# Shaping a minibinder for an Azospirillum inclusion body protein

The target is an inclusion body protein from Azospirillum, or possibly one domain of it. Its binding site is built largely from strands and loops, with hydrophobic side chains flanked by charged ones and a proline-rich stretch alongside.

Target sequence: MPQTKKTAMTALPSPIDVLLVVDTDALLERVSKQDTTLENPMVVEPGLTFTIVRKRHGDPTRSTAGLRLTCEAGAELRLRMVGLGGYGQEYVLPYAINPLGKKQKALAFRKVKNLSVHSPLPDPQALEKPEFQKVNQFFWSGRVGREGRAEFEVLFMLADRGGSVRGYCRLPTAFTFASPGEGDGAAGKGTAGGGTEGASGDGGAENG

Starting minibinder, 66 residues: MKEKYLIVIFRFKYKGKDKYEVFPLKVDEDKEANLLSQEVLNEEELEEFLKENAKDYIIIYITDDD

Predicted starting complex, target first:
């Protein structure tokens, strides 16, 4: 029963969430052994970070070399950064995202946004009755413009819970964007196993 | 030193129902993060997964809003 597919495609795409995870324990040790400043941050090595995205957009990788993302142009990209120590957000505070290299139109970060959400506290013992609290989620909002590679760097502070800055870091990285239909050969081959099998590649995610 | 376990959870809607794409990772002290599995779960399956795995995990919960 073919419903009107036009209606499904007129909705704005859901935001694309990208999570950058950094090994803050390793970074804190390294950054504490040298002087860093906002102007002279320590460069983060590729082995200390990885990314997580939903499978419909790409595979998780352990690399600053580049995340390949499948998404529609015009989608909002939300970049969050967390550390593996403590509660994450208390350790890693992005303060700038700068483009690198030549101008490109694949991704333009605009501003930090603050989103207040009702989130269950992560507690396995209370999953049947989570305590919902308002929490602030800070993320850098960007707009996906067109296919291509966007090179940029994320500048961030490493801070403790009391607000003391322990150091400054710079993470160069790149995202490469491809539209779902534009990778025709890849789309045909990339979806050969899951394209029409109810699961359409990942069963749960379509426009998410 | 100690191994760390991380669970990243993306909540999203699929055909009007909540679904959770779950990424459990093991992070070695000075090696790379290893993705242990990747599954899409409903709420009951997520609850069971967390009961079995969450005692030493850092849990990161992400929703695409509304």
């Amino acid at each position: 029963m073919p419903q009107t597919k036009k209606t499904a495609m007129t909705a704005l795409p859901s935001p694309i969430d990208v999570l950058l995870v950094v090994d803050t324990d390793a970074l804190l040790e390294r950054v504490s052994k040298q002087d860093t400043t906002l102007e002279n941050p320590m460069v983060v090595e590729p082995g200390l970070t990885f990314t997580i995205v939903r499978k419909r957009h790409g595979d998780p990788t352990r690399s600053t070399a580049g995340l390949r993302l499948t998404c529609e142009a015009g989608a909002e990209l939300r970049l969050r950064m967390v550390g593996l120590g403590g509660y994450g957000q208390e350790y890693v505070l992005p303060y700038a995202i700068n483009p690198l290299g030549k101008k490109q139109k694949a991704l333009a970060f605009r501003k930090v946004k603050n989103l207040s959400v009702h989130s269950p506290l992560p507690d396995p013992q209370a999953l049947e009755k989570p305590e919902f609290q308002k929490v602030n989620q800070f993320f850098w909002s960007g707009r996906v413009g067109r296919e291509g590679r966007a090179e940029f760097e994320v500048l961030f502070m490493l801070a403790d819970r009391g607000g003391s800055v322990r150091g400054y870091c710079r993470l160069p990285t790149a995202f490469t964007f491809a539209s779902p239909g534009e990778g025709d050969g890849a789309a045909g081959k990339g979806t050969a196993g899951g394209g029409t099998e109810g699961a359409s590649g990942d069963g749960g995610a379509e426009n998410g | 030193m100690k191994e760390k376990y991380l669970i990243v959870i993306f909540r999203f809607k699929y055909k009007g129902k909540d679904k959770y794409e779950v990424f459990p990772l093991k992070v070695d002290e000075d090696k790379e993060a290893n993705l242990l599995s990747q599954e899409v779960l409903n709420e009951e399956e997520l609850e069971e997964f967390l009961k079995e795995n969450a005692k030493d995990y850092i849990i990161i919960y992400i929703t695409d809003d509304d």

All structures and binding effects here are computed rather than measured. At the start, binder strands cover the target's Leu19, Phe50, Ile52 and Val82, and salt bridges reach its Asp25, Arg54 and Arg62. Each step mutates the running best, the best binder design so far, and is compared with it.

## The rim of the interface

Step 1. Is mutating lysine 13 to asparagine and isoleucine 58 to glutamate deleterious to binding?

Prediction: Yes, severely. Binder Ile58 rests against target Leu84, while binder Lys13 has no steady partner. A charge beside that leucine may be costly, but the variant cannot be placed reliably and the two mutations are not separated.

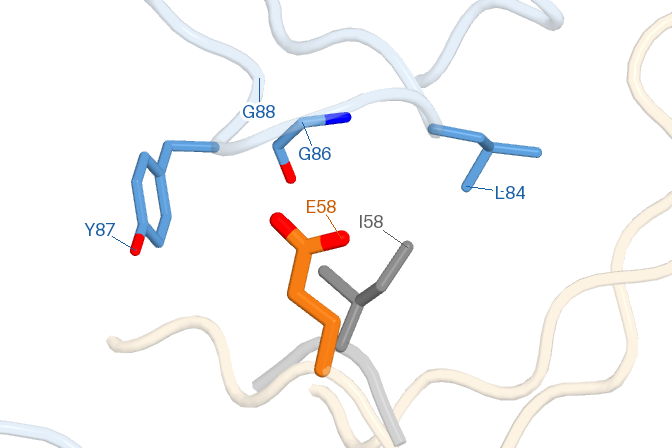
Isoleucine 58 to glutamate, overlaid on the earlier pose, with the old side chain gray, the new one orange, and target Leu84 and Tyr87 blue. These views use one predicted model apiece and draw its polar contacts as dashes; the description keeps to bonds found in a majority of the models.

Step 2. Say we change glutamate 47 to aspartate. Gain, loss, or no real change in binding?

Prediction: No real change. This helix position picks up a contact with target Pro130, and binder Lys51 reaches target Leu127, but the running best stays.

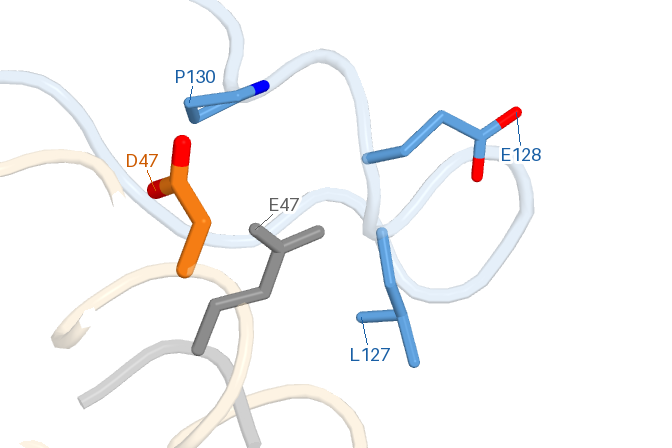
Glutamate 47 to aspartate, with target Leu127, Glu128 and Pro130.

Step 3. Is it true that tyrosine 14 to glutamate leaves binding unaffected?

Prediction: No, binding rises. The tyrosine lies against Glu206 in the target's glycine-rich tail, whereas the glutamate has no steady contact. That does not explain the gain, but the mutation is carried forward.

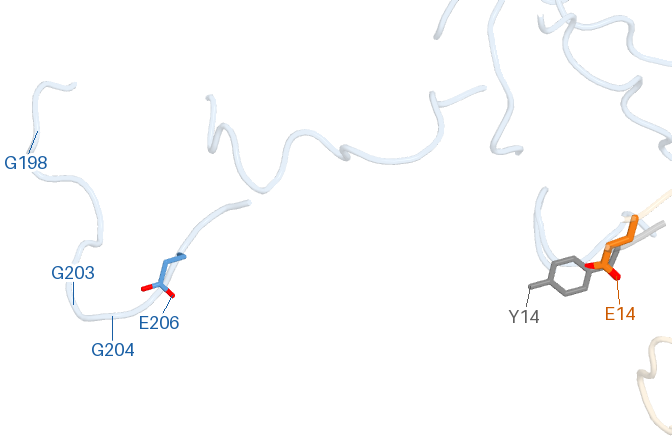
Tyrosine 14 to glutamate, with target Gly203, Gly204 and Glu206.

## The strands facing target Leu19 and Arg54

Step 4. Does isoleucine 60 to phenylalanine make a worse binder than the running best?

Prediction: No, it binds about the same. Both side chains sit on target Leu19 and Val82, so there seems to be room for a ring. Elsewhere, a contact with target Val21 and the salt bridge to target Arg62 disappear. The mutation is not kept at this step.

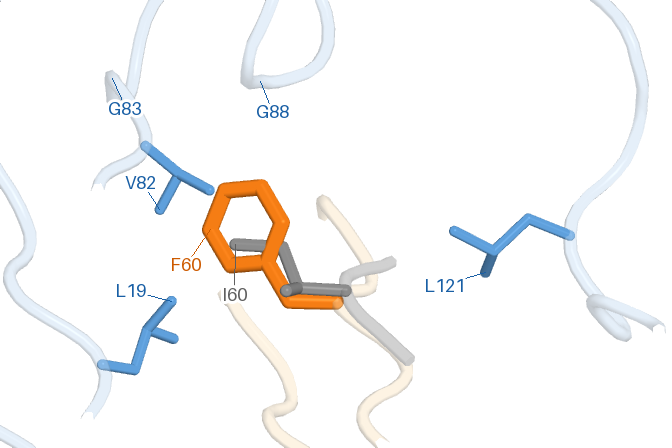
Isoleucine 60 to phenylalanine, with target Leu19 and Val82.

Step 5. Does glutamate 21 to serine impair binding?

Prediction: Yes, greatly. The glutamate, on the binder's second strand, forms a salt bridge with target Arg54 and a hydrogen bond to the backbone of target Lys55. With serine, no convincing complex emerges, probably because a short, neutral side chain cannot replace those links.

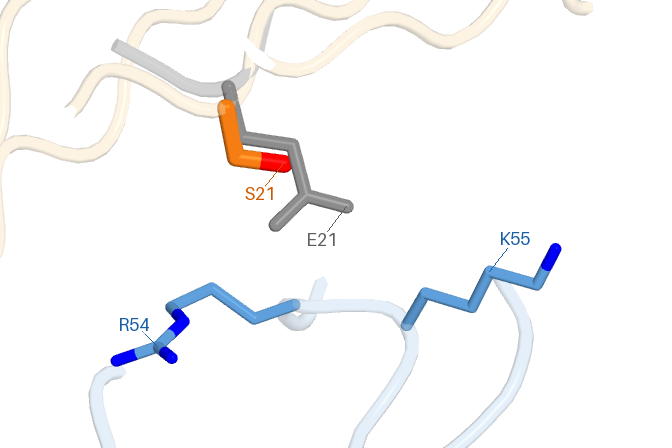
Glutamate 21 to serine, with target Arg54 and Lys55.

Step 6. If we switch phenylalanine 12 to tryptophan, isoleucine 60 to tyrosine and tyrosine 61 to glutamate, does the binder hold on any differently?

Prediction: Yes, it loses much of its hold. The tryptophan still meets target Arg54, and the new tyrosine adds target Arg80 to its neighbours. Binder Glu61 keeps the backbone hydrogen bond to target Gln137 but loses target Ser119. Removing that ring may hurt, though any of the three could be responsible.

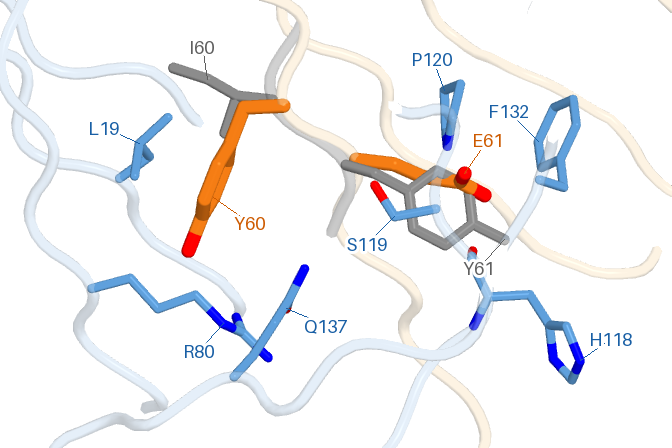
Tyrosine 61 to glutamate and isoleucine 60 to tyrosine, with target Leu19, Arg80, Ser119 and Pro120.

Step 7. Is the combination of isoleucine 58 to leucine, isoleucine 60 to leucine and tyrosine 61 to histidine deleterious?

Prediction: Yes, binding weakens. Binder Leu58 meets target Pro122, binder Leu60 leaves target Leu19 and Val82 for Pro120, and the histidine turns to target Leu19 and Arg80. Backbone hydrogen bonds to target Gln137 and Arg78 vanish, suggesting that the binder's fifth strand has slipped.

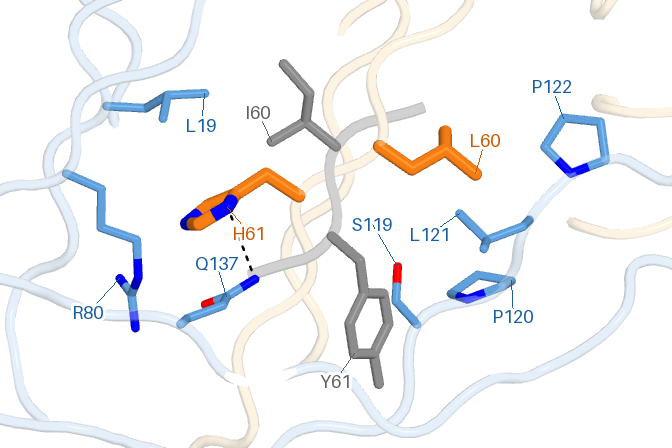
Tyrosine 61 to histidine and isoleucine 60 to leucine, with target Leu19, Arg80 and Pro120.

Step 8. Say we mutate alanine 33 to glutamate, isoleucine 62 to alanine and aspartate 64 to glutamate. Gain, loss, or no real change?

Prediction: A large loss. The binder shifts, its Glu33 only grazes target Phe50, and its Ala62 gives up target Asp17 and Leu19. Binder Glu64 pairs with target Arg54 but also approaches the target's negative Asp17. Lost packing and charge repulsion may both contribute.

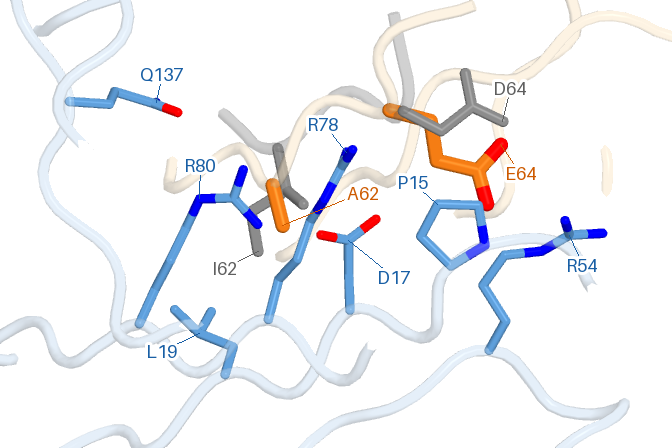
Aspartate 64 to glutamate and isoleucine 62 to alanine, with target Asp17, Leu19, Arg54 and Arg80.

Step 9. Is it true that methionine 1 to alanine, leucine 25 to valine and glutamate 47 to isoleucine leave binding unaffected?

Prediction: Yes, essentially. Binder positions 1 and 47 have no steady contact before or after, and position 25 trades one hydrophobic neighbour, target Ile52, for another, Phe50. None of the three is kept.

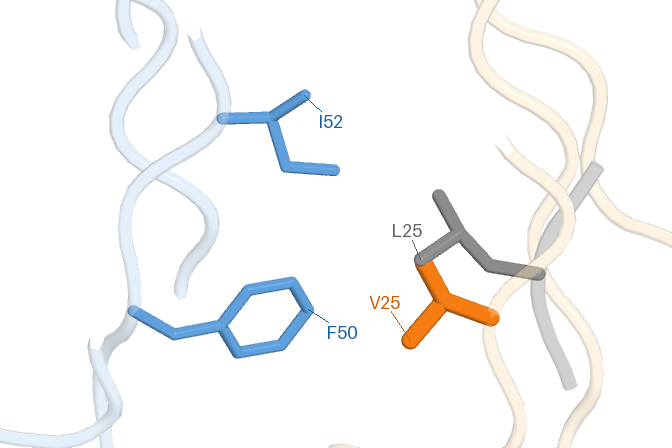
Leucine 25 to valine, with target Phe50 and Ile52.

Step 10. Is the binder worse after glutamate 32 to aspartate, leucine 50 to alanine and isoleucine 62 to glycine?

Prediction: Yes, far worse, with no dependable bound structure. The original glutamate pairs with target Arg62, the leucine touches target Pro120, and the isoleucine covers target Asp17, Leu19 and Arg80. Shortening all three plausibly removes too much support.

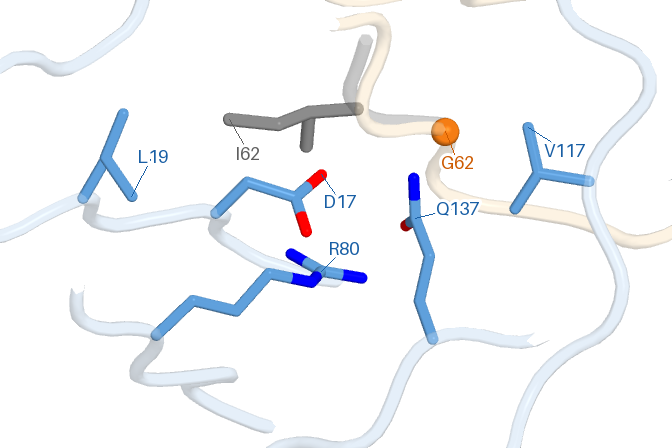
Isoleucine 62 to glycine, with target Asp17, Leu19 and Arg80.

Step 11. Do isoleucine 62 to lysine and aspartate 64 to glutamine impair binding?

Prediction: Yes, badly, and the binder's placement becomes uncertain. Lysine would put a positive charge where isoleucine meets target Leu19 and Arg80. That seems the likelier culprit, since binder Asp64 holds target Arg78 through a backbone hydrogen bond, which glutamine could in principle keep.

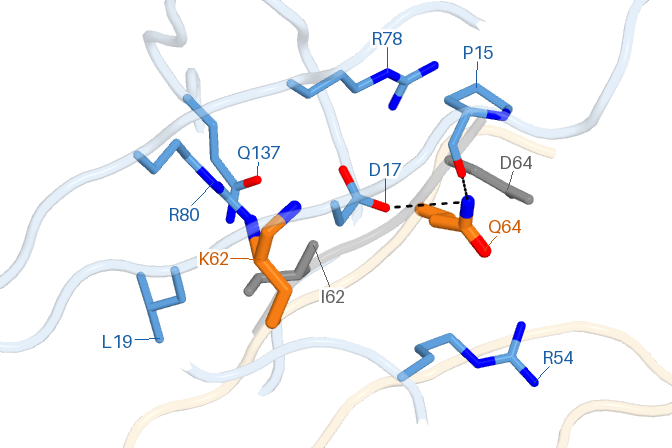
Isoleucine 62 to lysine and aspartate 64 to glutamine, with target Leu19, Arg78 and Arg80.

## Across the site, from target Pro122 to Phe50

Step 12. If we switch phenylalanine 12 to glutamate and isoleucine 59 to phenylalanine, does the binder's grip change?

Prediction: Yes, it loosens. The glutamate gains salt bridges to target Arg54 and Arg56, and the new ring reaches target Pro122, but binder Ile60 comes off target Leu19. The added charge pairs apparently do not repay what is lost.

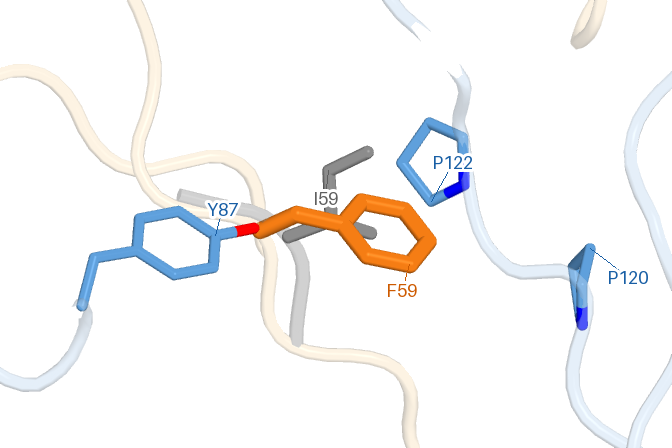
Isoleucine 59 to phenylalanine, with target Tyr87, Pro120 and Pro122.

Step 13. Is it deleterious to mutate glutamate 32 to arginine, leucine 50 to phenylalanine and lysine 55 to alanine?

Prediction: Yes, strongly. The charge reversal removes the salt bridge to target Arg62, and the phenylalanine leaves target Pro120 and merely brushes Leu127 as the binder shifts. Binder position 55 has no steady contact either way, making the other two more suspect.

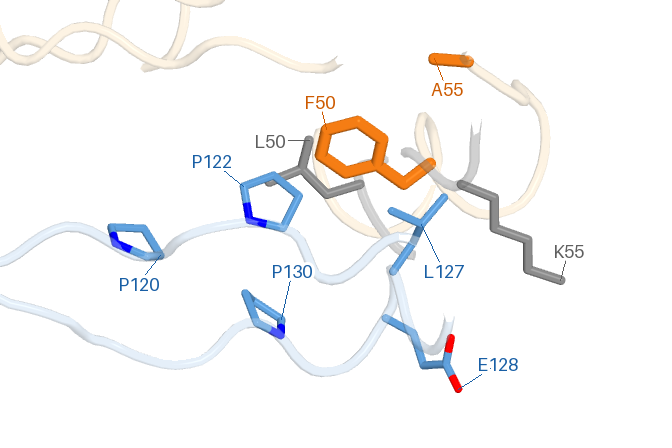
Leucine 50 to phenylalanine and lysine 55 to alanine, with target Pro120 and Leu127.

Step 14. Say we change leucine 6 to alanine and phenylalanine 10 to proline. Gain, loss, or no real change?

Prediction: A heavy loss, leaving no trustworthy model of the complex. The leucine touches target Val21, Phe50 and Leu84, and the phenylalanine spans target Asp17 and Ile52 through Arg54. Both replacements shed hydrophobic bulk, and proline, lacking a backbone NH, may also disrupt the binder's first strand.

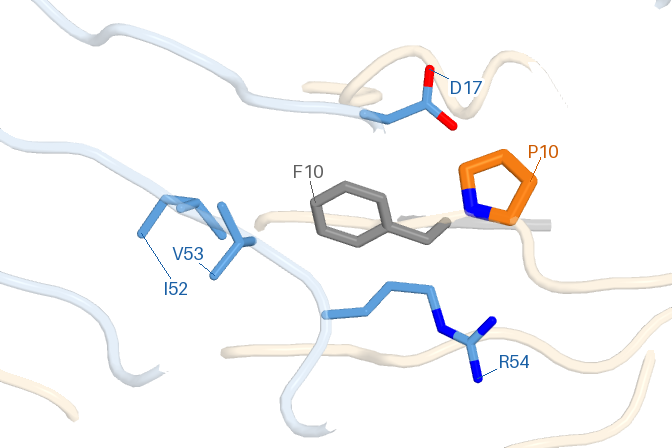
Phenylalanine 10 to proline, overlaid on the earlier pose, with target Asp17, Ile52, Val53 and Arg54.

Step 15. Is it true that glutamine 38 to methionine, leucine 46 to alanine and glutamate 47 to asparagine leave binding unaffected?

Prediction: No, binding drops. Methionine lies against target Lys55 as glutamine does, and neither helix position has a steady target contact before or after. These contacts offer no clear explanation.

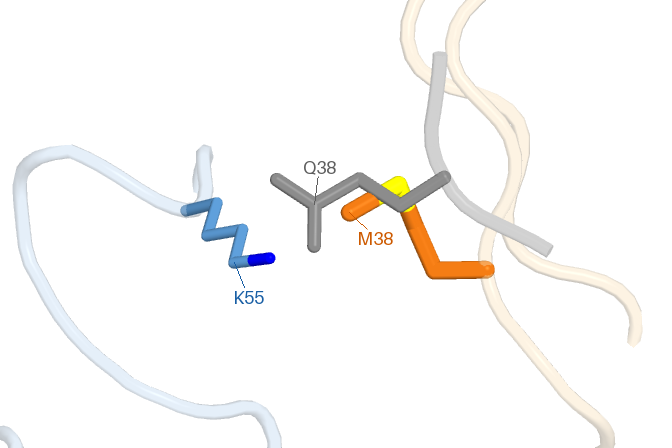
Glutamine 38 to methionine, with target Lys55.

Step 16. Is the binder worse than the running best after lysine 31 to arginine, alanine 33 to leucine and isoleucine 60 to phenylalanine?

Prediction: No, it binds far better. Where lysine simply touches target Asp23, arginine forms a salt bridge and also reaches target Leu48, despite the target's positive Arg30 nearby. The leucine keeps target Phe50 and adds Pro60 and Thr61. Binder Phe60, again on target Leu19 and Val82, is neutral alone in step 4, so the gain probably involves one or both of its companions. All three are carried forward.

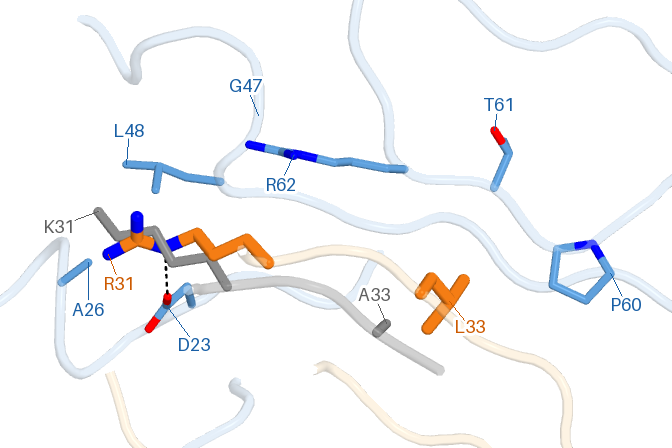
Lysine 31 to arginine and alanine 33 to leucine, with target Asp23, Leu48, Pro60 and Thr61.

Step 17. Do leucine 6 to phenylalanine and alanine 54 to isoleucine impair binding?

Prediction: No, they improve it. The phenylalanine keeps target Leu84 and regains Val21, a contact lost in step 16. On the binder's helix, alanine scarcely reaches target Pro122, whereas isoleucine nestles among target Pro120, Leu121, Pro122 and Pro130. Fuller packing at either position could explain the gain, and both are kept.

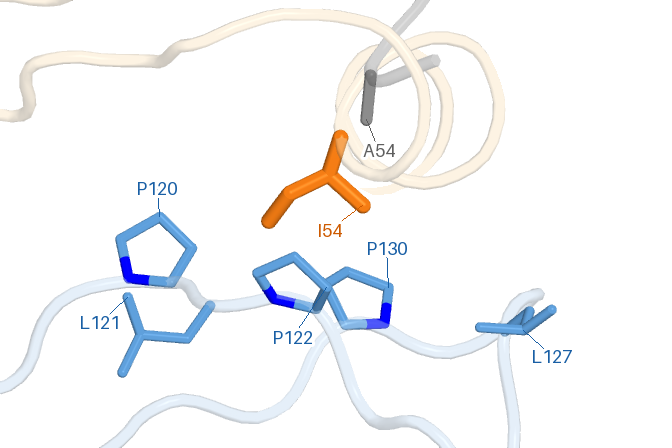
Alanine 54 to isoleucine, with target Pro120, Leu121, Pro122 and Pro130.

## The whole interface

The best design overall combines the mutations of steps 3, 16 and 17. Its interface is modelled with confidence, and it is predicted to bind far better than the start.

Final sequence: MKEKYFIVIFRFKEKGKDKYEVFPLKVDEDRELNLLSQEVLNEEELEEFLKENIKDYIIFYITDDD

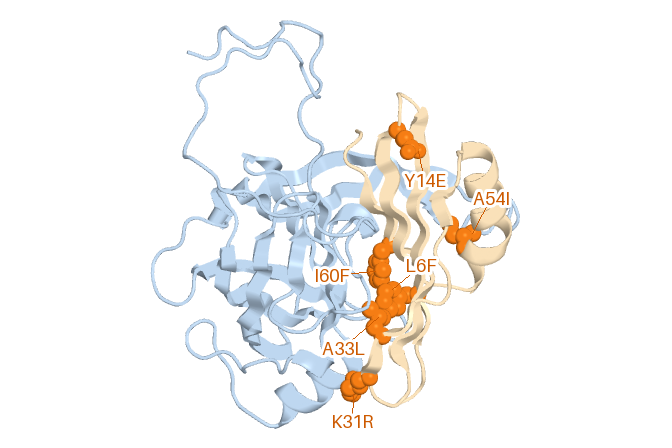
The final complex, with the target pale blue, the binder pale orange and the mutated side chains as orange spheres.

So what does this target want? The predictions favor hydrophobic strand residues over its Leu19, Val21, Phe50, Ile52 and Val82, supplied by binder Phe6, Val8, Phe10, Leu33 and Phe60, with Ile62 beside target Arg80. They also favor aliphatic side chains, binder Leu50 and Ile54, against the proline-rich stretch. Around this core, charges should be complementary: binder Glu21 for target Arg54, and binder Arg31 for target Asp23. At binder position 14, glutamate is preferred to tyrosine, for unclear reasons.

The predictions argue against stripping the charge and reach from binder Glu21. Less directly, because these mutations come in groups, they also warn against shrinking or charging the binder's Ile62, replacing its Tyr61, or putting proline in its first strand.